Researcher: This site poses a mixed chemical problem. Greasy side chains sit on the target's helices among charges of both signs, with polar loop residues close by, so a binder has to decide where to be oily, where to be charged and where to hydrogen-bond. The target is a helix-turn-helix transcriptional regulator from Nocardia, and the binder is a nanobody. Here are the two sequences, each numbered sequentially along its chain.

Target: MTTQHLVSRGFVDAAPVRKRIREFLDAKYSLYQLHKLTGVNTTTLGRIVNGNTSFADPDIAAIITSTTVADADAVYKPAIDPALLERIVDGEPCTPPLAKDKPAYARTLHGTYGWGSGRIADALSMSGTAVNKAISEAVA

Starting nanobody: QVQLQESGGGLVQAGGSLRLSCAASGSISDDDTMGWYRQAPGKQREFVAISTELRSKAAGSVKGRFTISRDNAKNTVYLQMNSLEPEDTAVYYCNVGDIDDGYWGQGTQVTVSA

A model of the two together, with the target as the first chain:
């Protein structure tokens, strides 16, 4: 609490907050990734998840408990929009994929549609090196 | 040290719109979290909207009505408030940095009349 906020703040039960942070860790996201997603200091996240604290700041609690693993997936995991993929495959004008998603598009264009790396590079606005790296990587 | 100055509050009729601004006196990093919070009389401060490096998020009560944005070149964060309701009446505070140890503004009053 800063001195600018003279009203006493009620703290809330930390258990739901700890549970949500644990869900992110179980999904293999780091506290740093959660910090970047939520704006909550990693030291604070660590105290909640690892400590015996009974209470949390109500603003922190609201932000964390309303944030899901799906929100993290949307930001951190590459994704393919099927409609955009179809436009690319059909040669229709389209907005290029987000940079984070381009490797997934490259692997799909290569593996499913049989495209060569030069064609993929042109369609996705990637370097040939980046395409070759993307299509050579194993995907679990 | 960053010092924050909110502006753009005032009296507005229900259904109206306001745009709040928060000017920072120092540089804001692209990866700083920015946010808007509000406190109505006799209530705890509550989260309204945040903008992190990766995404924006609004509280459920204002989702679809309020939009946070930022202009890092002007060191300014904005809150566009549409379809205002009397329940939105509060002092609105901006925050830059981490919620629990960042910089806070002095607040700007928003009053929504029926």
């Amino acid at each position: 609490m800063t001195t600018q906020h003279l009203v006493s703040r009620g703290f809330v039960d930390a258990a739901p907050v700890r549970k949500r942070i644990r869900e992110f860790l179980d999904a293999k996201y780091s506290l740093y990734q959660l910090h970047k997603l939520t704006g909550v200091n990693t030291t604070t996240l660590g105290r909640i998840v690892n400590g015996n604290t009974s209470f949390a700041d109500p603003d922190i609690a609201a932000i964390i408990t309303s944030t899901t693993v799906a929100d993290a997936d949307a930001v951190y995991k590459p994704a393919i929009d099927p409609a955009l993929l179809e436009r690319i495959v059909d040669g229709e004008p389209c907005t290029p994929p987000l940079a984070k998603d381009k490797p997934a598009y490259a692997r799909t264009l290569h593996g499913t549609y049989g495209w060569g790396s030069g064609r993929i590079a042109d369609a996705l606005s990637m370097s040939g090196t980046a395409v070759n790296k993307a299509i050579s990587e194993a995907v679990a | 040290q960053v010092q924050l100055q909110e502006s753009g509050g005032g009296l507005v009729q229900a259904g109206g719109s306001l745009r709040l601004s928060c000017a920072a006196s120092g540089s804001i990093s692209d990866d700083d979290t920015m946010g808007w919070y509000r406190q109505a009389p006799g209530k705890q401060r509550e989260f309204v909207a945040i903008s992190t490096e990766l995404r924006s998020k609004a509280a459920g009560s204002v989702k679809g009505r309020f939009t946070i944005s930022r202009d890092n070149a002007k060191n300014t964060v904005y809150l566009q408030m549409n379809s205002l309701e009397p329940e939105d009446t509060a002092v609105y505070y901006c925050n830059v940095g981490d919620i629990d140890d960042g910089y806070w503004g002095q607040g700007t009053q928003v009053t929504v009349s029926a």

Modeller: The greasy part of the target's surface includes L37, I63 and V75. The charges around it are K36 and R9 on the positive side, and D57, D59 and D71 on the negative side. The nanobody meets this surface mostly through CDR2, with help from CDR3 and the framework. One caution covers everything that follows: both the structures and the binding changes are a model's predictions, and none of them has been measured.

Researcher: Start in CDR2, with K57I. In which direction does this mutation push binding?

Modeller: Upward, by a plain margin in the predictions, so K57I becomes the current lead. In the starting design, the binder's K57 hydrogen-bonds to the backbone of the target's S66 and packs against that residue. I57 gives up the hydrogen bond and makes only light contact with L37, T38, I63, S66 and T67. A likely reason is that an uncharged, greasy side chain suits this mix of oily and small polar residues better than a lysine, which pays a price for being buried.

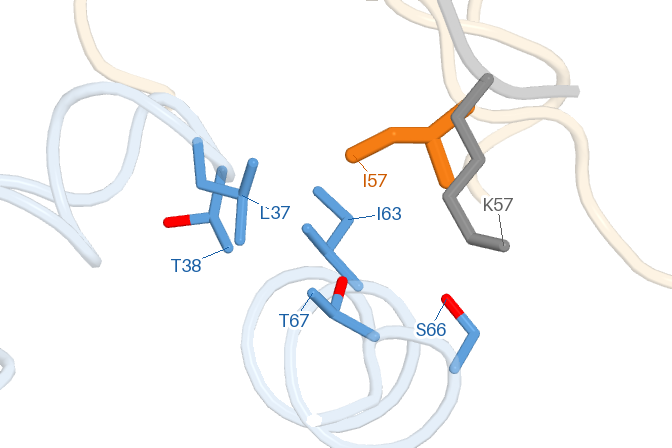
K57I in close-up, with the old side chain in gray, the new one in orange and target residues L37, T38, I63, S66 and T67 in blue. The close-ups each come from a single predicted structure, whose polar contacts are dashed; the text counts only contacts that most of the models share.

Researcher: Next is a pair on top of that lead, D30I/R55I, one mutation in CDR1 and one in CDR2. Can you tell me whether it improves or worsens binding to the target?

Modeller: It improves it, again plainly, in the model's view, and both mutations join the current lead. R55 is busy beforehand: it hydrogen-bonds to the backbone of L37 and to T67, and forms a salt bridge with the target's D71. I55 drops all of that and packs on L37, D71 and V75. Perhaps greasy contact with L37 and V75 is worth more here than the polar bonds, which cost water to make. Position 30 has no steady target contact before or after, but the two mutations come together, so the credit can't be divided.

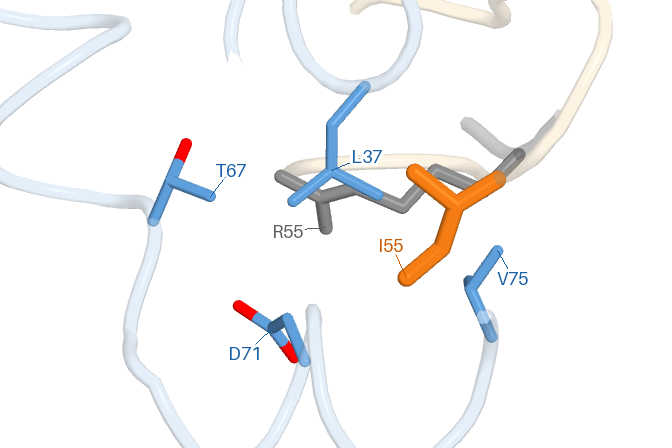
R55I in close-up, with target residues L37, T67, D71 and V75.

Researcher: Now T52S/A58Y, both in CDR2. Does it do anything to binding at all?

Modeller: Not really; the prediction is neutral, and the current lead stays as it is. T52 hydrogen-bonds to the backbone of L37 and packs on L37 and T38. S52 keeps the bond to L37, adds one to the backbone of K36, and loses the packing on T38. Serine is threonine without a methyl group, so a little lost packing may be offset by the extra bond. At position 58, alanine and tyrosine alike only graze S66.

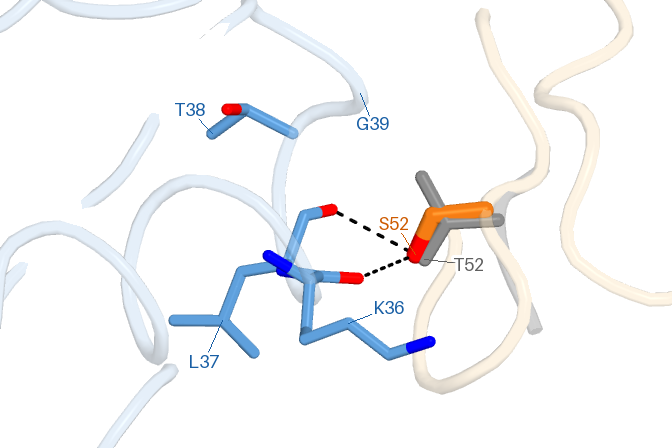
T52S in close-up, with target residues K36, L37, T38 and G39.

Researcher: Back to position 57, this time with a long charged side chain: I57R. Does the variant weaken or strengthen the association of the binder with the target?

Modeller: It is predicted to weaken it, plainly, so I57 stays. In the current lead, I57 packs on T38, S66 and T67. R57 reaches hydrogen bonds to T67 and to the backbones of L37 and I63, but of the old packing it keeps only T67. The binder's T52 also loses its bond to the backbone of L37. The new hydrogen bonds apparently don't repay the cost of burying a charge where a greasy side chain sat.

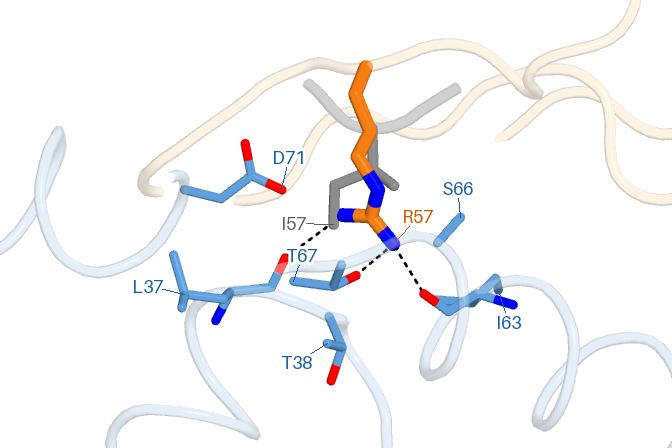
I57R in close-up, with target residues L37, T38, I63, S66, T67 and D71.

Researcher: E53K/I55T changes two CDR2 positions in the current lead. Would you classify the variant as affinity-enhancing, affinity-reducing, or neutral toward the target?

Modeller: Affinity-reducing, and by a large margin, as computed; the lead is unchanged. E53 forms a salt bridge with the target's K36, and I55 packs on L37, D71 and V75. The model can't place the variant with confidence, so there are no new contacts to read. K53 would put a positive charge near K36, and T55 is smaller and more polar than isoleucine. Either could contribute, and this pair doesn't say which matters more.

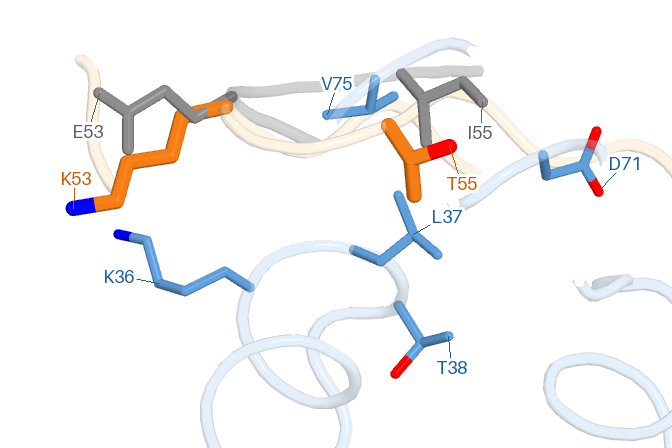
E53K/I55T laid onto the earlier design's pose, with target residues K36, L37, T38, D71 and V75.

Researcher: Then I50E/I55V, also in CDR2. In which direction does that push binding?

Modeller: Downward, and far, in the predictions. The current lead keeps both isoleucines. I50 packs on T38 and I63, while I55 covers L37, D71 and V75. Once more the variant has no reliable predicted pose. I50E looks the likelier culprit, since it sets a negative charge against greasy I63, whereas valine is only slightly smaller than isoleucine. That remains an inference, because neither mutation is tried alone.

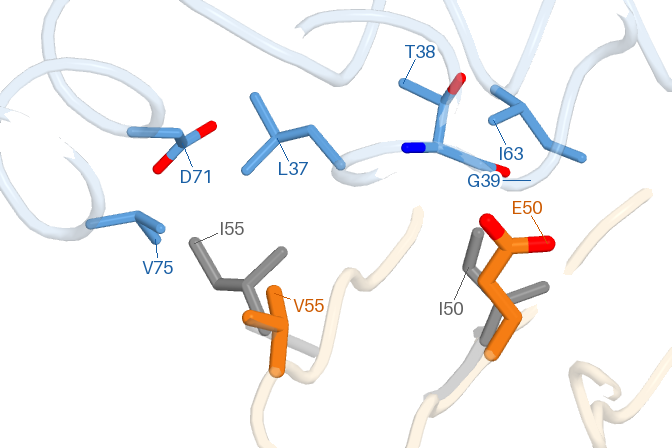
I50E/I55V laid onto the earlier design's pose, with target residues L37, T38, G39, I63, D71 and V75.

Researcher: What about L54A/I57L, which trims one greasy CDR2 residue and reshapes another? Can you tell me whether it improves or worsens binding?

Modeller: It worsens it, by a large predicted margin, and the lead holds. L54 packs on K36, L37, V75 and Y76; A54 keeps K36 and L37 but no longer reaches V75 or Y76. L57, as greasy as the isoleucine it replaces, only skims I63, S66, T67 and D71. Lost greasy contact is the probable cause, though the share owed to each position is unknown.

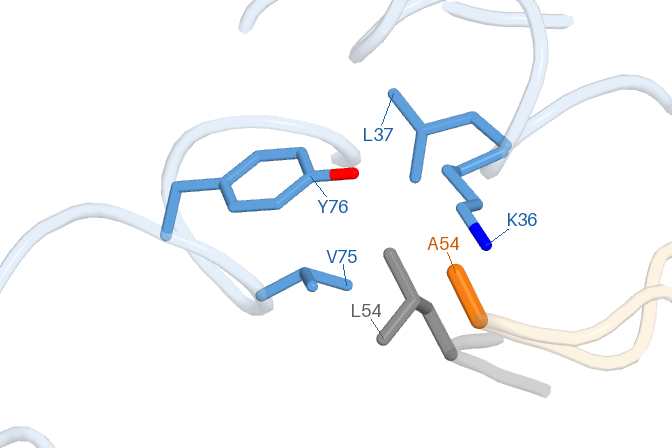
L54A in close-up, with target residues K36, L37, V75 and Y76.

Researcher: Suppose position 57 is polar but uncharged: I57Q. Does that do anything to binding at all?

Modeller: Yes, it weakens it, plainly, according to the model, so I57 remains in the lead. Q57 gains a hydrogen bond to T67 and still packs there, but it gives up T38 and S66. Nearby, the binder's I55 loses its packing on D71. As with arginine, polar bonding seems a poor trade for greasy packing at this position, and here no charge is involved.

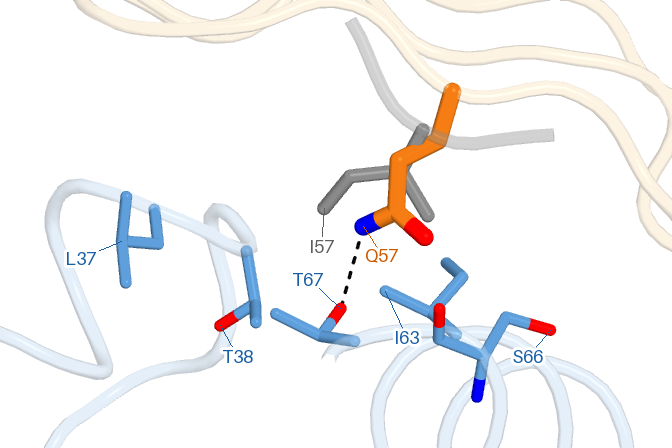
I57Q in close-up, with target residues L37, T38, I63, S66 and T67.

Researcher: Now two larger rings, T33H in CDR1 with T52Y in CDR2. Does the T33H/T52Y variant weaken or strengthen the association with the target?

Modeller: It weakens it, and the predicted loss is large; the current lead stands. H33 gains a hydrogen bond to the backbone of T38 and packs on T38 and G39, where T33 only brushes G39. Y52 packs on K36, L37 and V75 but loses threonine's bond to the backbone of L37. The whole pose shifts: E53 loses its salt bridge with K36, and L54 leaves K36 and V75. The added bulk probably forces that shift, but which ring is responsible stays open.

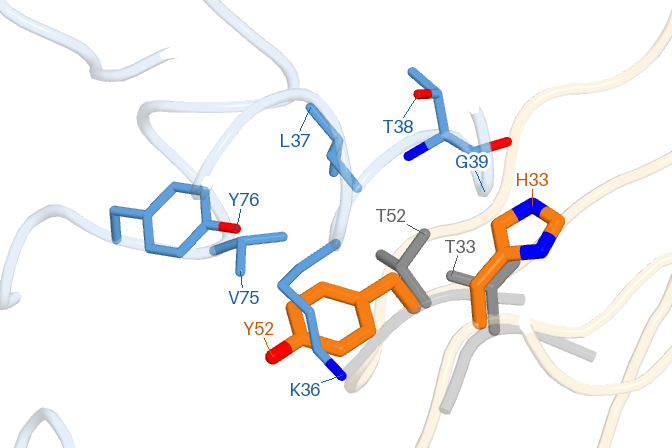
T33H/T52Y with the old binder laid onto the new pose, and target residues K36, L37, T38, G39, V75 and Y76.

Researcher: Over to CDR3, with I99D on its own. How would you classify that variant: affinity-enhancing, affinity-reducing, or neutral?

Modeller: Affinity-reducing, strongly so in the predictions, and I99 stays in the lead. I99 packs on the target's D59. The variant yields no trustworthy pose, so its contacts are unknown. The simplest explanation is charge: an aspartate here would face D59, with D57 also in the neighborhood, and like charges repel.

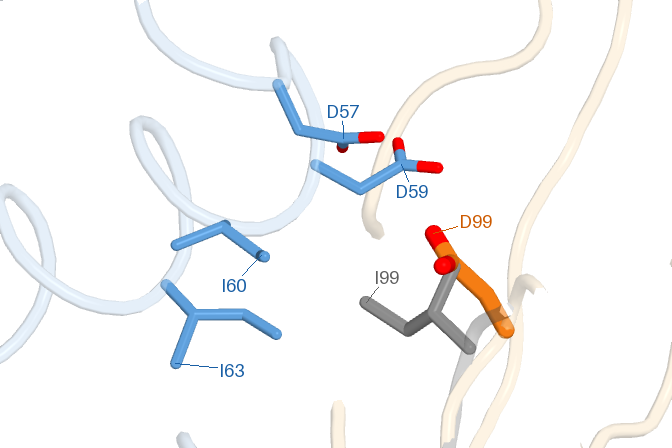
I99D laid onto the earlier design's pose, with target residues D57, D59, I60 and I63.

Researcher: E53L removes the partner of K36 and changes nothing else. In which direction does it push binding?

Modeller: Nowhere; it is predicted to stay put, and the lead keeps E53. The salt bridge with K36 disappears, and L53 makes no steady contact with the target. So the bridge seems to add little net binding, perhaps because pulling two charges out of water costs about as much as pairing them returns. It also suggests that losing this bridge is not, by itself, what sinks E53K/I55T.

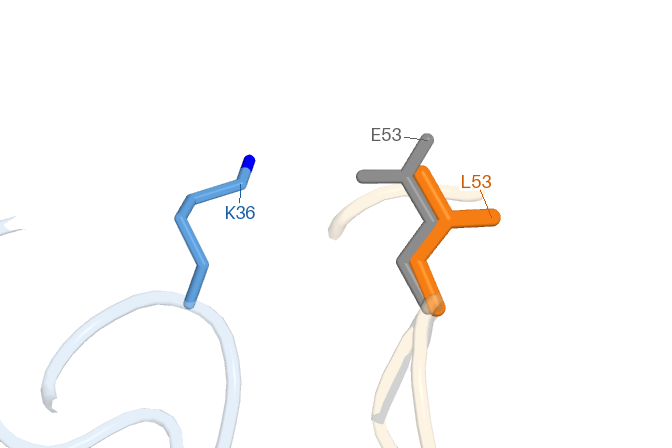
E53L in close-up, with target residue K36.

Researcher: I50Y/L54R puts an aromatic ring and a positive charge into CDR2. Does it improve or worsen binding to the target?

Modeller: It worsens it, plainly, in the model's estimate, and the lead is unchanged. Y50 keeps the packing on T38 and I63 and adds a hydrogen bond to T67. R54 still packs on K36, V75 and Y76 but loses L37, and its charge now sits close to that of K36. That repulsion is a reasonable suspect. E53 also loses its salt bridge and I57 its packing on T38 and T67, so the cause isn't isolated.

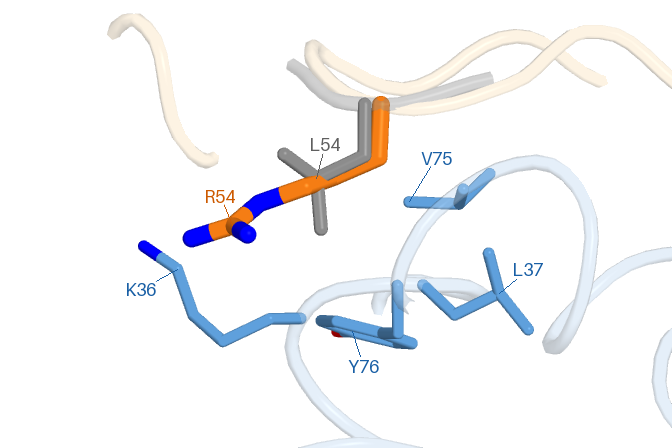
L54R in close-up, with target residues K36, L37, V75 and Y76.

Researcher: And L54F, which stays greasy but adds a ring, paired with D31V in CDR1? Does it do anything to binding?

Modeller: Yes, it weakens it, by a plain predicted margin; L54 and D31 stay. F54 packs on K36 and V75 but loses L37 and Y76. Position 31 only grazes K36, as aspartate or as valine. The wider, flatter ring may simply fit less well than leucine, though D31V can't be cleared, since it comes along in the same variant.

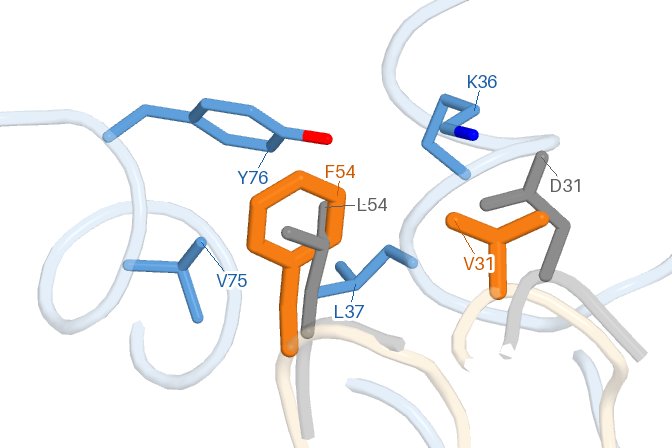
L54F/D31V in close-up, with target residues K36, L37, V75 and Y76.

Researcher: I50V/L54H makes one CDR2 side chain smaller and the other more polar. Does the variant weaken or strengthen the association?

Modeller: The model expects it to weaken it, plainly, so the lead is kept. V50 holds on to I63 but loses T38. H54 packs on K36 and V75 and loses L37 and Y76. The binder's T33 gains packing on G39, and R45 packs on R9 with like charges close together. Reduced greasy contact is the likely reason, with the two positions again inseparable.

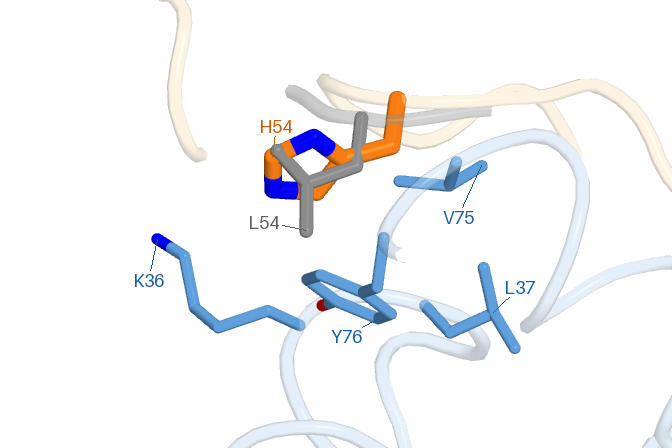
L54H in close-up, with target residues K36, L37, V75 and Y76.

Researcher: A58Y returns, now with G97R in CDR3. Is the A58Y/G97R variant affinity-enhancing, affinity-reducing, or neutral toward the target?

Modeller: Affinity-enhancing, plainly, as predicted, and both mutations enter the lead. The contacts don't explain it well. Y58 only grazes S66, as A58 does, and position 97 has no steady target contact as glycine or as arginine. Elsewhere, the framework's Q44 now packs on R9, and R45 comes close to R9 with like charge. A58Y looks neutral alongside T52S, which hints that G97R matters more, but G97R is never tried alone.

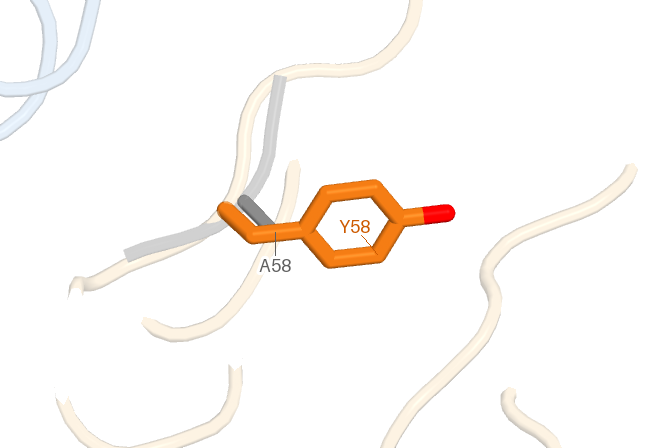
A58Y in close-up, with no target residue near enough to be drawn.

Researcher: So what is the best design overall?

Modeller: It is the lead as it now stands, carrying D30I, R55I, K57I, A58Y and G97R. It is predicted to bind far better than the starting nanobody, with moderate confidence in the modelled interface. Whether it binds in reality is unknown.

Final nanobody: QVQLQESGGGLVQAGGSLRLSCAASGSISIDDTMGWYRQAPGKQREFVAISTELISIYAGSVKGRFTISRDNAKNTVYLQMNSLEPEDTAVYYCNVRDIDDGYWGQGTQVTVSA

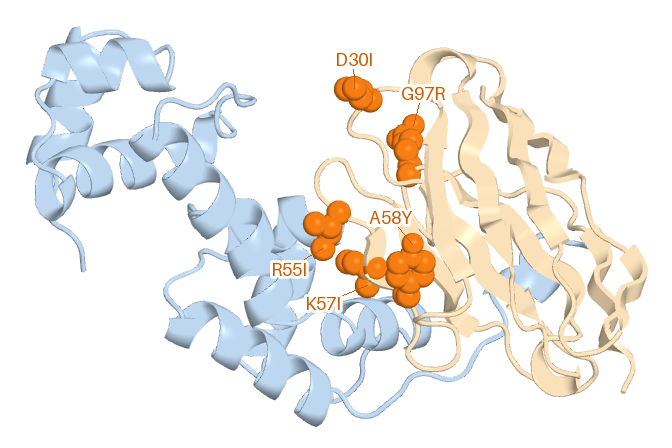
The whole final complex, with the target in pale blue, the binder in pale orange and the side chains that differ from the start as orange spheres.

Researcher: What does this target want from a binder, then?

Modeller: The predictions favor a greasy CDR2 center. Position 57 gives the clearest lesson: isoleucine beats lysine, arginine and glutamine there, even when the polar side chains make hydrogen bonds. Position 54 favors leucine, which covers K36, L37, V75 and Y76; alanine, arginine, phenylalanine and histidine all lose, though each arrives with a second mutation. Isoleucine is also the safest choice at 50, against T38 and I63, and at 55, against L37, with the same doubt about paired mutations.

Researcher: And where does polarity or charge belong?

Modeller: Position 52 wants a small hydroxyl side chain that can bond to the backbone of L37; threonine and serine look equivalent, while tyrosine appears in a variant that shifts the pose. At 53, glutamate can pair with K36, but leucine does as well, so that bridge is optional; a lysine there is a risk. At 99, keep isoleucine and avoid negative charge beside D59. In the framework, R45 forms a salt bridge with D59, while Y37 and F47 pack nearby. They are never varied, so their importance is assumed rather than tested. Above all, the predictions advise against trading snug greasy packing for extra hydrogen bonds.